Student: The target is the GreA/GreB C-terminal domain-containing protein, a transcription elongation factor from Paenibacillus: MSHSLRTVSLREELVQQLVYLDEHKFSILDRGTWESPAERAEVQAMIKRYQETVERILSGDNDALERSMVLVGSRVSLRIGQETLDEPYRIVIPGEAELDEFCISLWSPMGRGLILACPGETVTIQTPFGSDEVLILDNRYE
The starting minibinder is: MKEEIREIVEEIVEKSGFKPDINPKEVKLMLELVAKPEYKEILEEILEELENSPDRGSLRNQALRRAVRHILEAISQ

The predicted pose of the binder on its target:
């Protein structure tokens, strides 16, 4: 069940994300604790690609939704290496709202690697613990 | 000692992927604090406890096990 119980929340959520990113993009990039100028540039490029994708969705281009691309707010089922996680995790932009144990920050290596990827895709995530291969088993927008 | 090492590993995992205020340089320094040969047996014990935990299938537990394995590998080099 992907969209049947939605009110106006998906479109409103996407609009709110664009407003938030447009308002806070430079603060996030300037105050972030990036290891290198290259990492900062990677995050900047990721934000830009995400905003462009959301803008296309809002303009009526449904390609990303039809491909089930991971968006902020997505609940993703993952296999990390050879181990499947017991629960789905939600991709979030951390705000002042509380994060629970089943959230993945967009700004984390995991979140940056998963955003805009599709189910069936394996992404390689660089973490302080080394490189992990993460398979997206499922993505739900709820 | 084991509790202290466990707390550091838990903090490393918490700061490395799930919280908005992650600091990669701080995580690297914390890894250096625990990646010591004298902690090898303690870290192996922690790994075994994580493997046998009811929450073995959670992202947190898997991240903790990956962190401990990474640390143990670093000690062996």
Where do they meet?

Tutor: The site includes the target's strand residues I80, Y89, I104 and D132, and loop residues T33, E35, E83, L85, D86, P128 and F129. Every structure and binding outcome here is predicted, not measured. Each candidate is compared with the baseline, the best design so far.

Student: In the binder's fourth helix, L59 packs against the target's L85, Y89 and I104, and its backbone hydrogen-bonds to Y89. With L to I at position 59, is the candidate predicted to bind more strongly or more weakly?

Tutor: More weakly, the prediction says, and no reliable pose emerges. Isoleucine is equally greasy, but branching next to the backbone may fit this patch poorly.

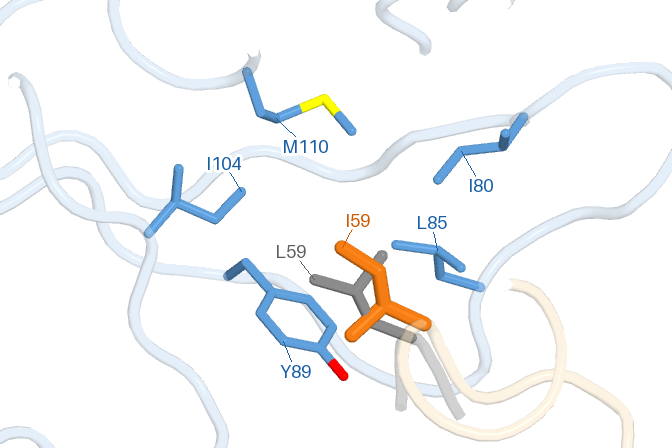
L to I at position 59 near target L85, Y89 and I104, with the old side chain gray, the new one orange and target residues blue. Throughout, dashed lines are the polar contacts of just the one model drawn; the text counts only contacts that most of the models share.

Student: Predict the consequence of L to F at position 59, against that same patch.

Tutor: Probably weaker engagement, with the binder's placement uncertain. A rigid ring may be too bulky for the space leucine fills.

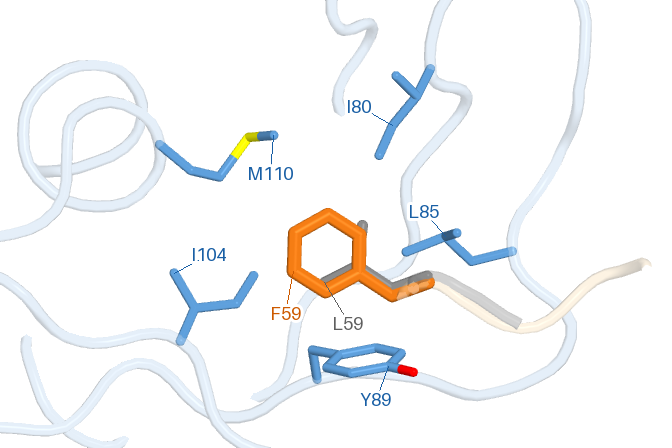
L to F at position 59, with target L85, Y89 and I104.

Student: Claim: L to K at position 59, replacing the same hydrophobic contacts, is predicted to make a better binder. Agree or disagree?

Tutor: Disagree; it is predicted to bind worse, again without a trustworthy pose. Burying a charge among nonpolar side chains is likely costly.

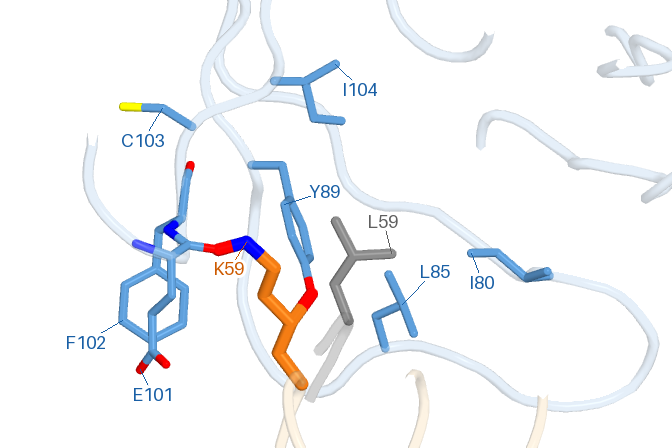
L to K at position 59, with target L85, Y89, E101 and I104.

Student: How do G to N at position 57 and L to W at position 59 change predicted affinity? The binder's loop residue G57 bonds backbone to backbone with target D86, close to L59's patch.

Tutor: They probably lower it greatly, and no convincing complex forms. Tryptophan may crowd the patch, or the loop may need glycine's flexibility; the pair doesn't separate these possibilities.

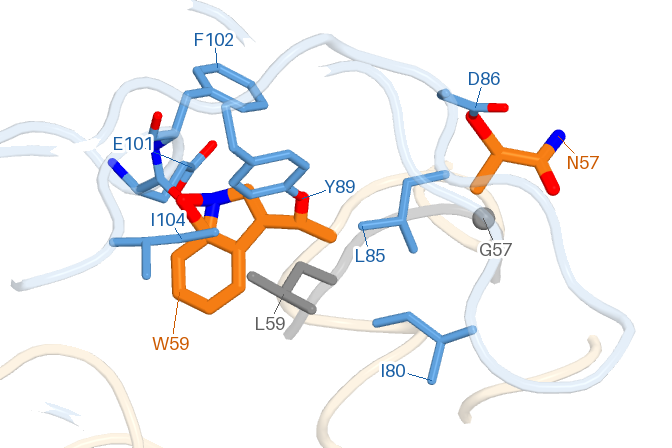
G to N at position 57 and L to W at position 59, with target L85, D86, Y89 and I104.

Student: Are I to Y at position 12 and K to E at position 28 worth pursuing? I12, in the binder's first helix, rests on target F129. K28, in the second, forms a salt bridge with target E35.

Tutor: Not for binding; it is predicted to stay about the same. Y12 still meets F129, while E28 loses the bridge. Binder P20 trades target P94 and L99 for W107, and binder D21 gains a backbone hydrogen bond to T33. Either the bridge matters little or other changes offset it.

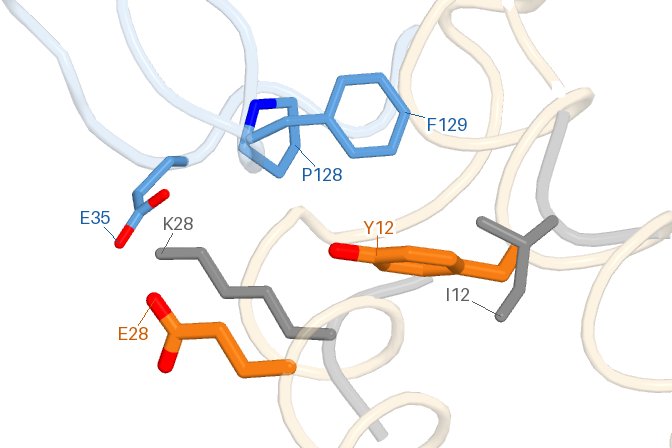
I to Y at position 12 and K to E at position 28, with target E35 and F129.

Student: Do K to R at position 28 and H to Y at position 70 give a gain in computed affinity? K28 pairs with E35, and H70, in the fourth helix, lies against F129.

Tutor: Yes, predicted affinity improves, and both mutations enter the baseline. R28 keeps the bridge and Y70 keeps F129. Binder Q62 shifts from target L85 to I80, and P20 leaves L99. The larger ring may cover F129 better, but neither mutation can take the credit alone.

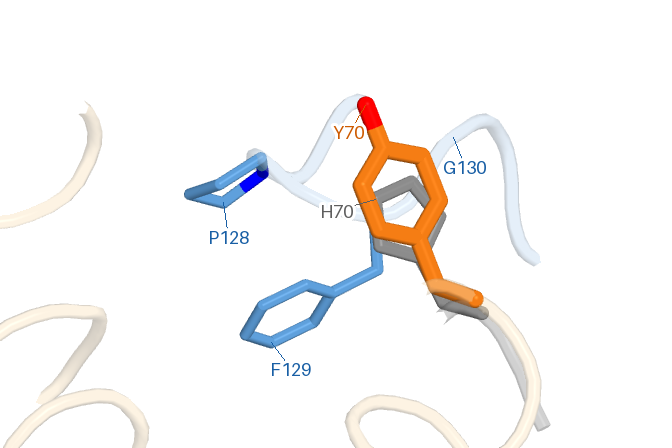
H to Y at position 70, with target P128, F129 and G130.

Student: Is modelled binding stronger or weaker with I to L at position 22 and L to M at position 59? The binder's loop residue I22 makes a backbone hydrogen bond to target T33, and L59 sits on its usual patch.

Tutor: Weaker, in the prediction. Both positions keep their partners, so the contacts don't explain it. Flexible methionine might fit less snugly than leucine, though L22 could also be responsible.

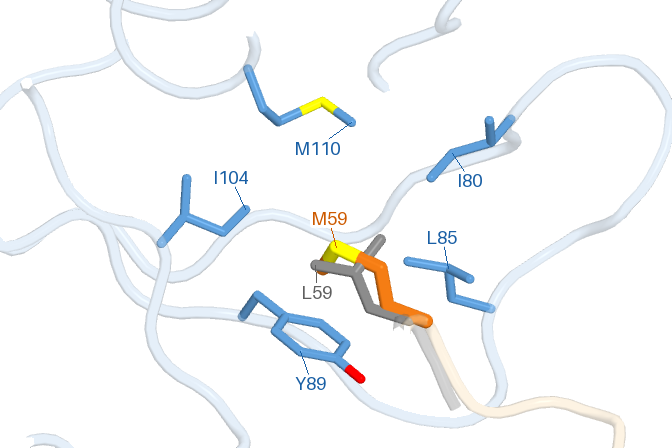
L to M at position 59, with target L85, Y89 and I104.

Student: Predict the consequence of A to D at position 67, where the binder's fourth helix touches F129.

Tutor: Probably weaker engagement, with no dependable pose. A carboxylate pressed against that ring would likely shed water without finding a polar partner.

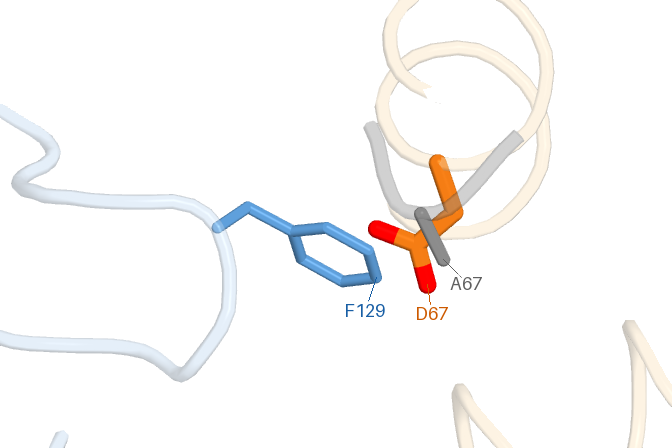
A to D at position 67, with target F129.

Student: Claim: P to N at position 24 with Y to V at position 70 is expected to beat the baseline. P24, in the binder's second helix, rests against E35, and Y70 against F129.

Tutor: Disagree; computed binding is worse. N24 adds a hydrogen bond to E35 and V70 still touches F129, but R28 loses its bridge and binder G17 loses its backbone bond to target S108. Those losses, or valine's smaller surface, may outweigh the new bond.

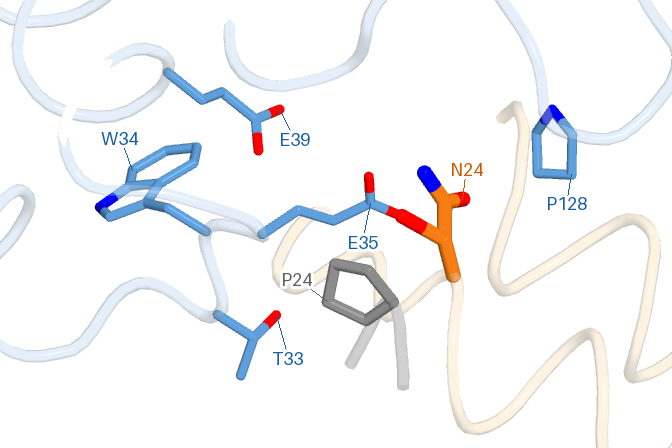
P to N at position 24, with target T33, E35 and P128.

Student: How do I to E at position 22 and N to P at position 23 affect predicted affinity? I22 has its backbone bond to T33, which its loop neighbour N23 only grazes.

Tutor: They probably lower it sharply, leaving the pose unresolved. Glutamate near the target's acidic E35 could be unfavorable, or proline at 23 could distort the loop.

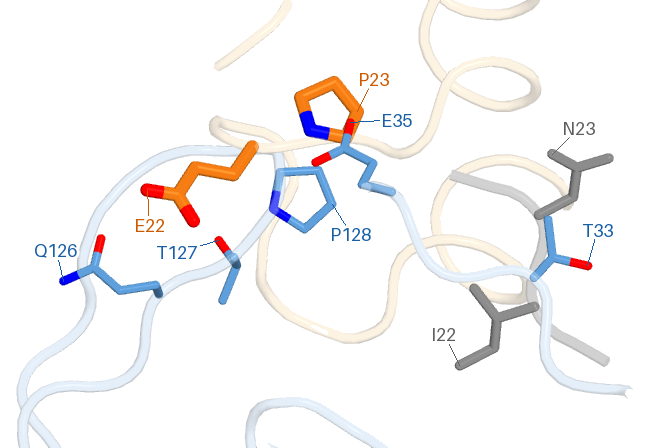
I to E at position 22 and N to P at position 23, laid onto the earlier design's pose, with target T33, E35 and P128.

Student: Is Q to Y at position 62 worth pursuing? Q62, in the fourth helix, contacts target I80 and E83 and hydrogen-bonds to I80's backbone.

Tutor: Yes, it is predicted to bind better and becomes the baseline. Y62 gives up that backbone bond, keeps both packing partners, and also packs against and hydrogen-bonds to D132. Tyrosine seems suited to this mixed surface, offering a ring to I80 and a hydroxyl to the acid.

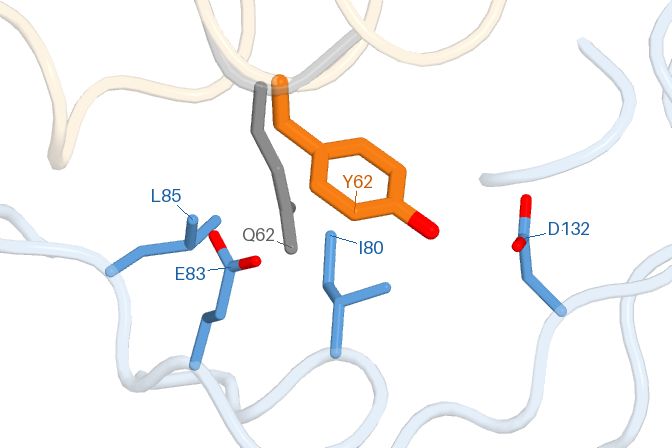
Q to Y at position 62, with target I80, E83 and D132.

Student: Is D to R at position 55 expected to be a gain-of-affinity mutation? This binder loop residue has no lasting contact with the target.

Tutor: No, predicted affinity is essentially unchanged, so D55 stays. R55 does form a salt bridge with target E101, but an exposed pair may barely repay the cost of displacing water and fixing a long side chain.

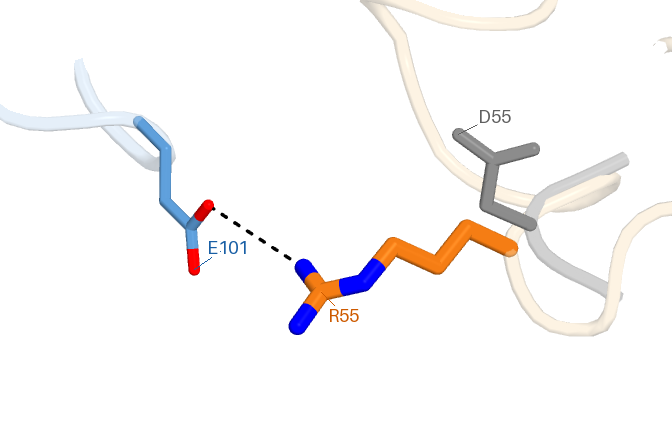
D to R at position 55, with target E101.

Student: Is predicted binding stronger or weaker with L to Y at position 31 and Y to L at position 62? L31, in the second helix, just brushes F129, while Y62 spans I80, E83 and D132.

Tutor: Weaker, as modelled. Y31 finds no regular partner, L62 retains only I80, and binder R66 stops packing on F129. Losing tyrosine's reach and hydroxyl at 62 is a plausible cause, though Y31 may contribute.

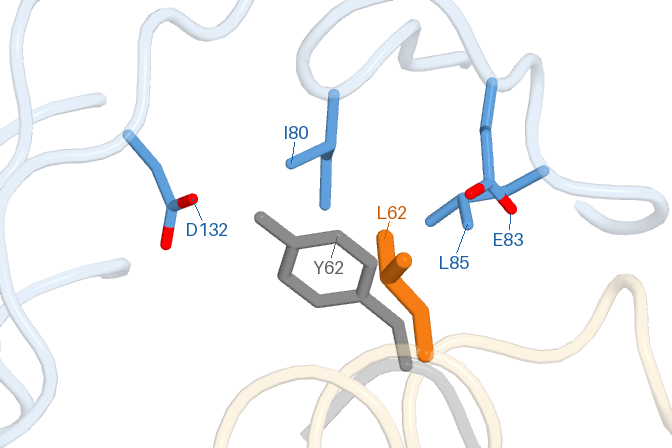
Y to L at position 62, with target I80, E83 and D132.

Student: Predict the consequence of P to K at position 24 and G to R at position 57. P24 touches E35, and G57 has its backbone bond with D86.

Tutor: Probably much weaker engagement. Yet the old contacts persist, K24 adds a salt bridge with target E39, R57 packs on D86, and binder D21 gains a backbone bond to T33. The contacts don't account for the drop; strain from replacing the loop's glycine is one guess.

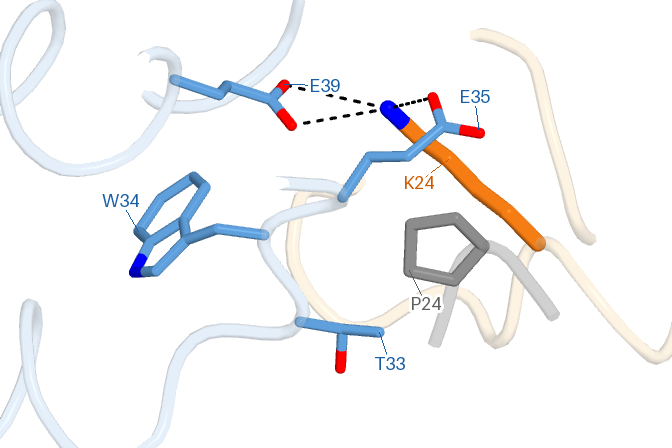
P to K at position 24, with target T33, E35 and E39.

Student: Claim: the candidate with Y to H at position 62 and R to Y at position 66 is predicted to bind better than the baseline. Y62 meets I80, E83 and D132. R66, a helical turn away, packs on F129 and D132, salt-bridges D132, and hydrogen-bonds to the backbone of target F129 and S131.

Tutor: Disagree; it is expected to bind worse. H62 keeps I80 and the hydrogen bond to D132 but otherwise packs less. Y66 keeps its packing and the S131 bond, losing the salt bridge and the F129 backbone bond. Either set of losses could matter.

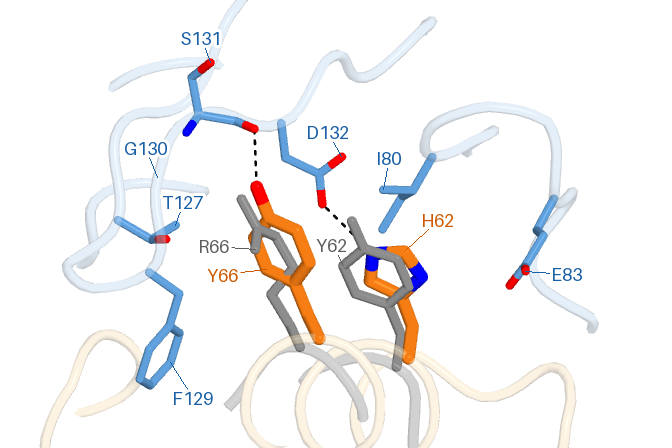
Y to H at position 62 and R to Y at position 66, with target I80, E83, F129, S131 and D132.

Student: How do P to I at position 24 and R to K at position 56 change computed affinity? P24 lies against E35, and the binder's loop residue R56 forms a salt bridge with E83.

Tutor: They probably leave it about unchanged, and the baseline stands. I24 adds target P128 alongside E35, while K56 loses steady contact. The effects may cancel, or both may be small.

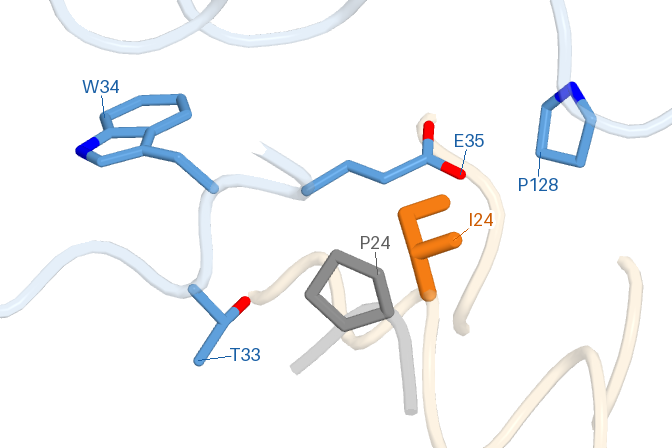
P to I at position 24, with target E35 and P128.

Student: Are P to G at position 20 and I to P at position 22 worth pursuing? In this baseline, P20 has no stable target contact, and I22, in the same loop, has its backbone bond to T33.

Tutor: Yes, the pair is predicted to bind far better and is carried forward. G20 only skims target S105 and S108, while P22 keeps the T33 bond and packs on P109. Binder G17 now bonds backbone to backbone with target M110, and binder F18 settles against I80 and I125. Moving the flexible and rigid points apparently reshapes the loop, though their separate roles are unknown.

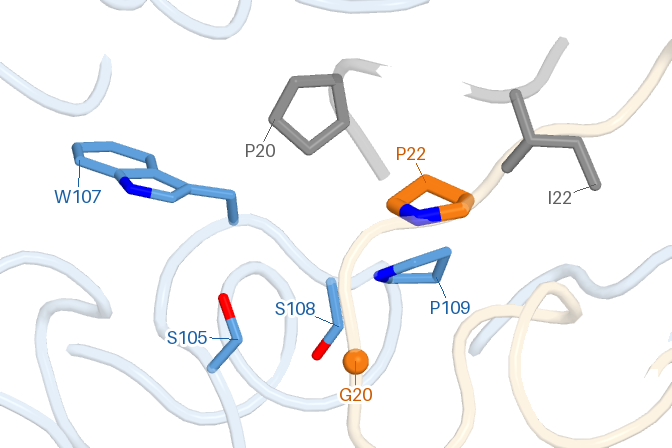
P to G at position 20 and I to P at position 22, with the old binder laid onto the new pose, beside target S105, S108 and P109.

Student: Is R to N at position 66 predicted to be a gain-of-affinity mutation? R66 still engages F129, S131 and D132.

Tutor: No, it reduces predicted affinity. N66 hardly reaches F129 or D132. Binder F18 also loses I80 and I125, and L59 loses a contact with M110. Arginine's length and charge seem to secure this region and support the packing around it.

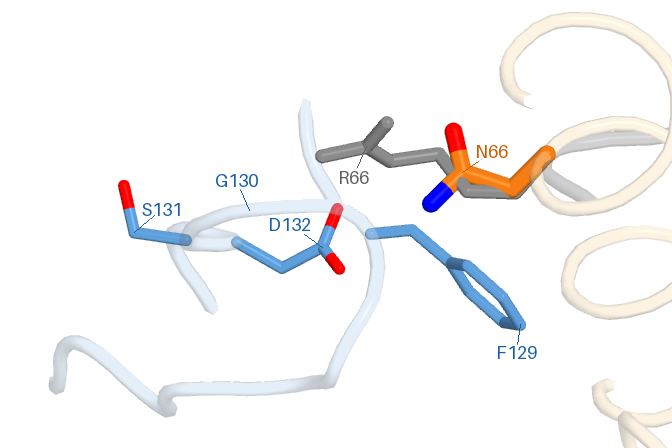
R to N at position 66, with target F129, S131 and D132.

Student: Is expected binding stronger or weaker with F to R at position 18 and V to L at position 27? F18 nestles among target I80, I125, T127, F129 and D132, while V27, in the second helix, touches P128.

Tutor: Weaker, by prediction. L27 adds F129, but R18 abandons those partners for a salt bridge with E101 and a backbone bond with S105. G17 loses its M110 bond, and binder K19 loses its bonds to the backbone of E101 and S105. Pulling the ring out of a largely nonpolar pocket likely unsettles the loop.

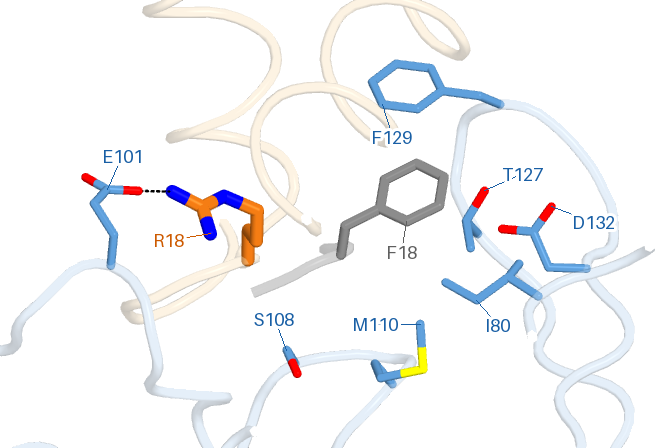
F to R at position 18, with target I80, E101, T127, F129 and D132.

Student: Which design comes out best overall?

Tutor: The one carrying G20, P22, R28, Y62 and Y70. It is predicted to bind far better than the start, with a confidently modelled interface: MKEEIREIVEEIVEKSGFKGDPNPKEVRLMLELVAKPEYKEILEEILEELENSPDRGSLRNYALRRAVRYILEAISQ

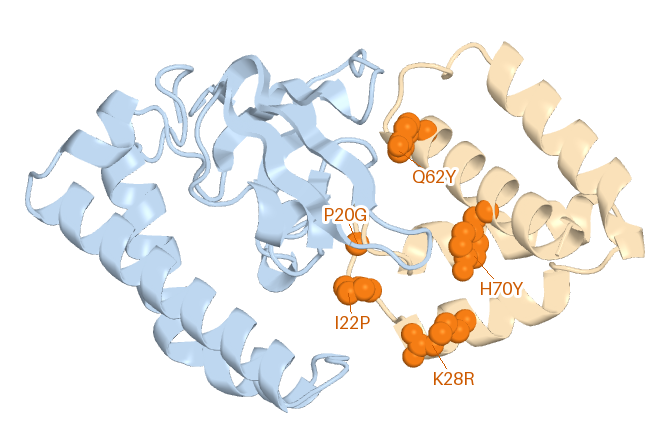
The whole final complex, with the target pale blue, the binder pale orange and side chains that differ from the start as orange spheres.

Student: So what does this target want from a binder?

Tutor: The predictions favor well-fitted nonpolar contacts: leucine at 59 against target L85, Y89, I104 and M110, and phenylalanine at 18 against I80 and I125. They favor surrounding target F129 with binder I12, a small A67 and Y70. At target D132, they favor tyrosine at 62 and arginine at 66, which combine packing with polar bonds. Glycine at 20 and proline at 22, taken together, give the largest predicted gain, with the loop bonding to target T33, S105 and M110. R28 facing E35 also belongs to a favorable pair.

They argue against charge at 59 or 67, probably also at 18, against reshaping L59, and against shortening R66. Keeping G57 looks prudent, although it only changes alongside other mutations. An extra salt bridge at the edge, like that of R55, is no assurance of better predicted binding.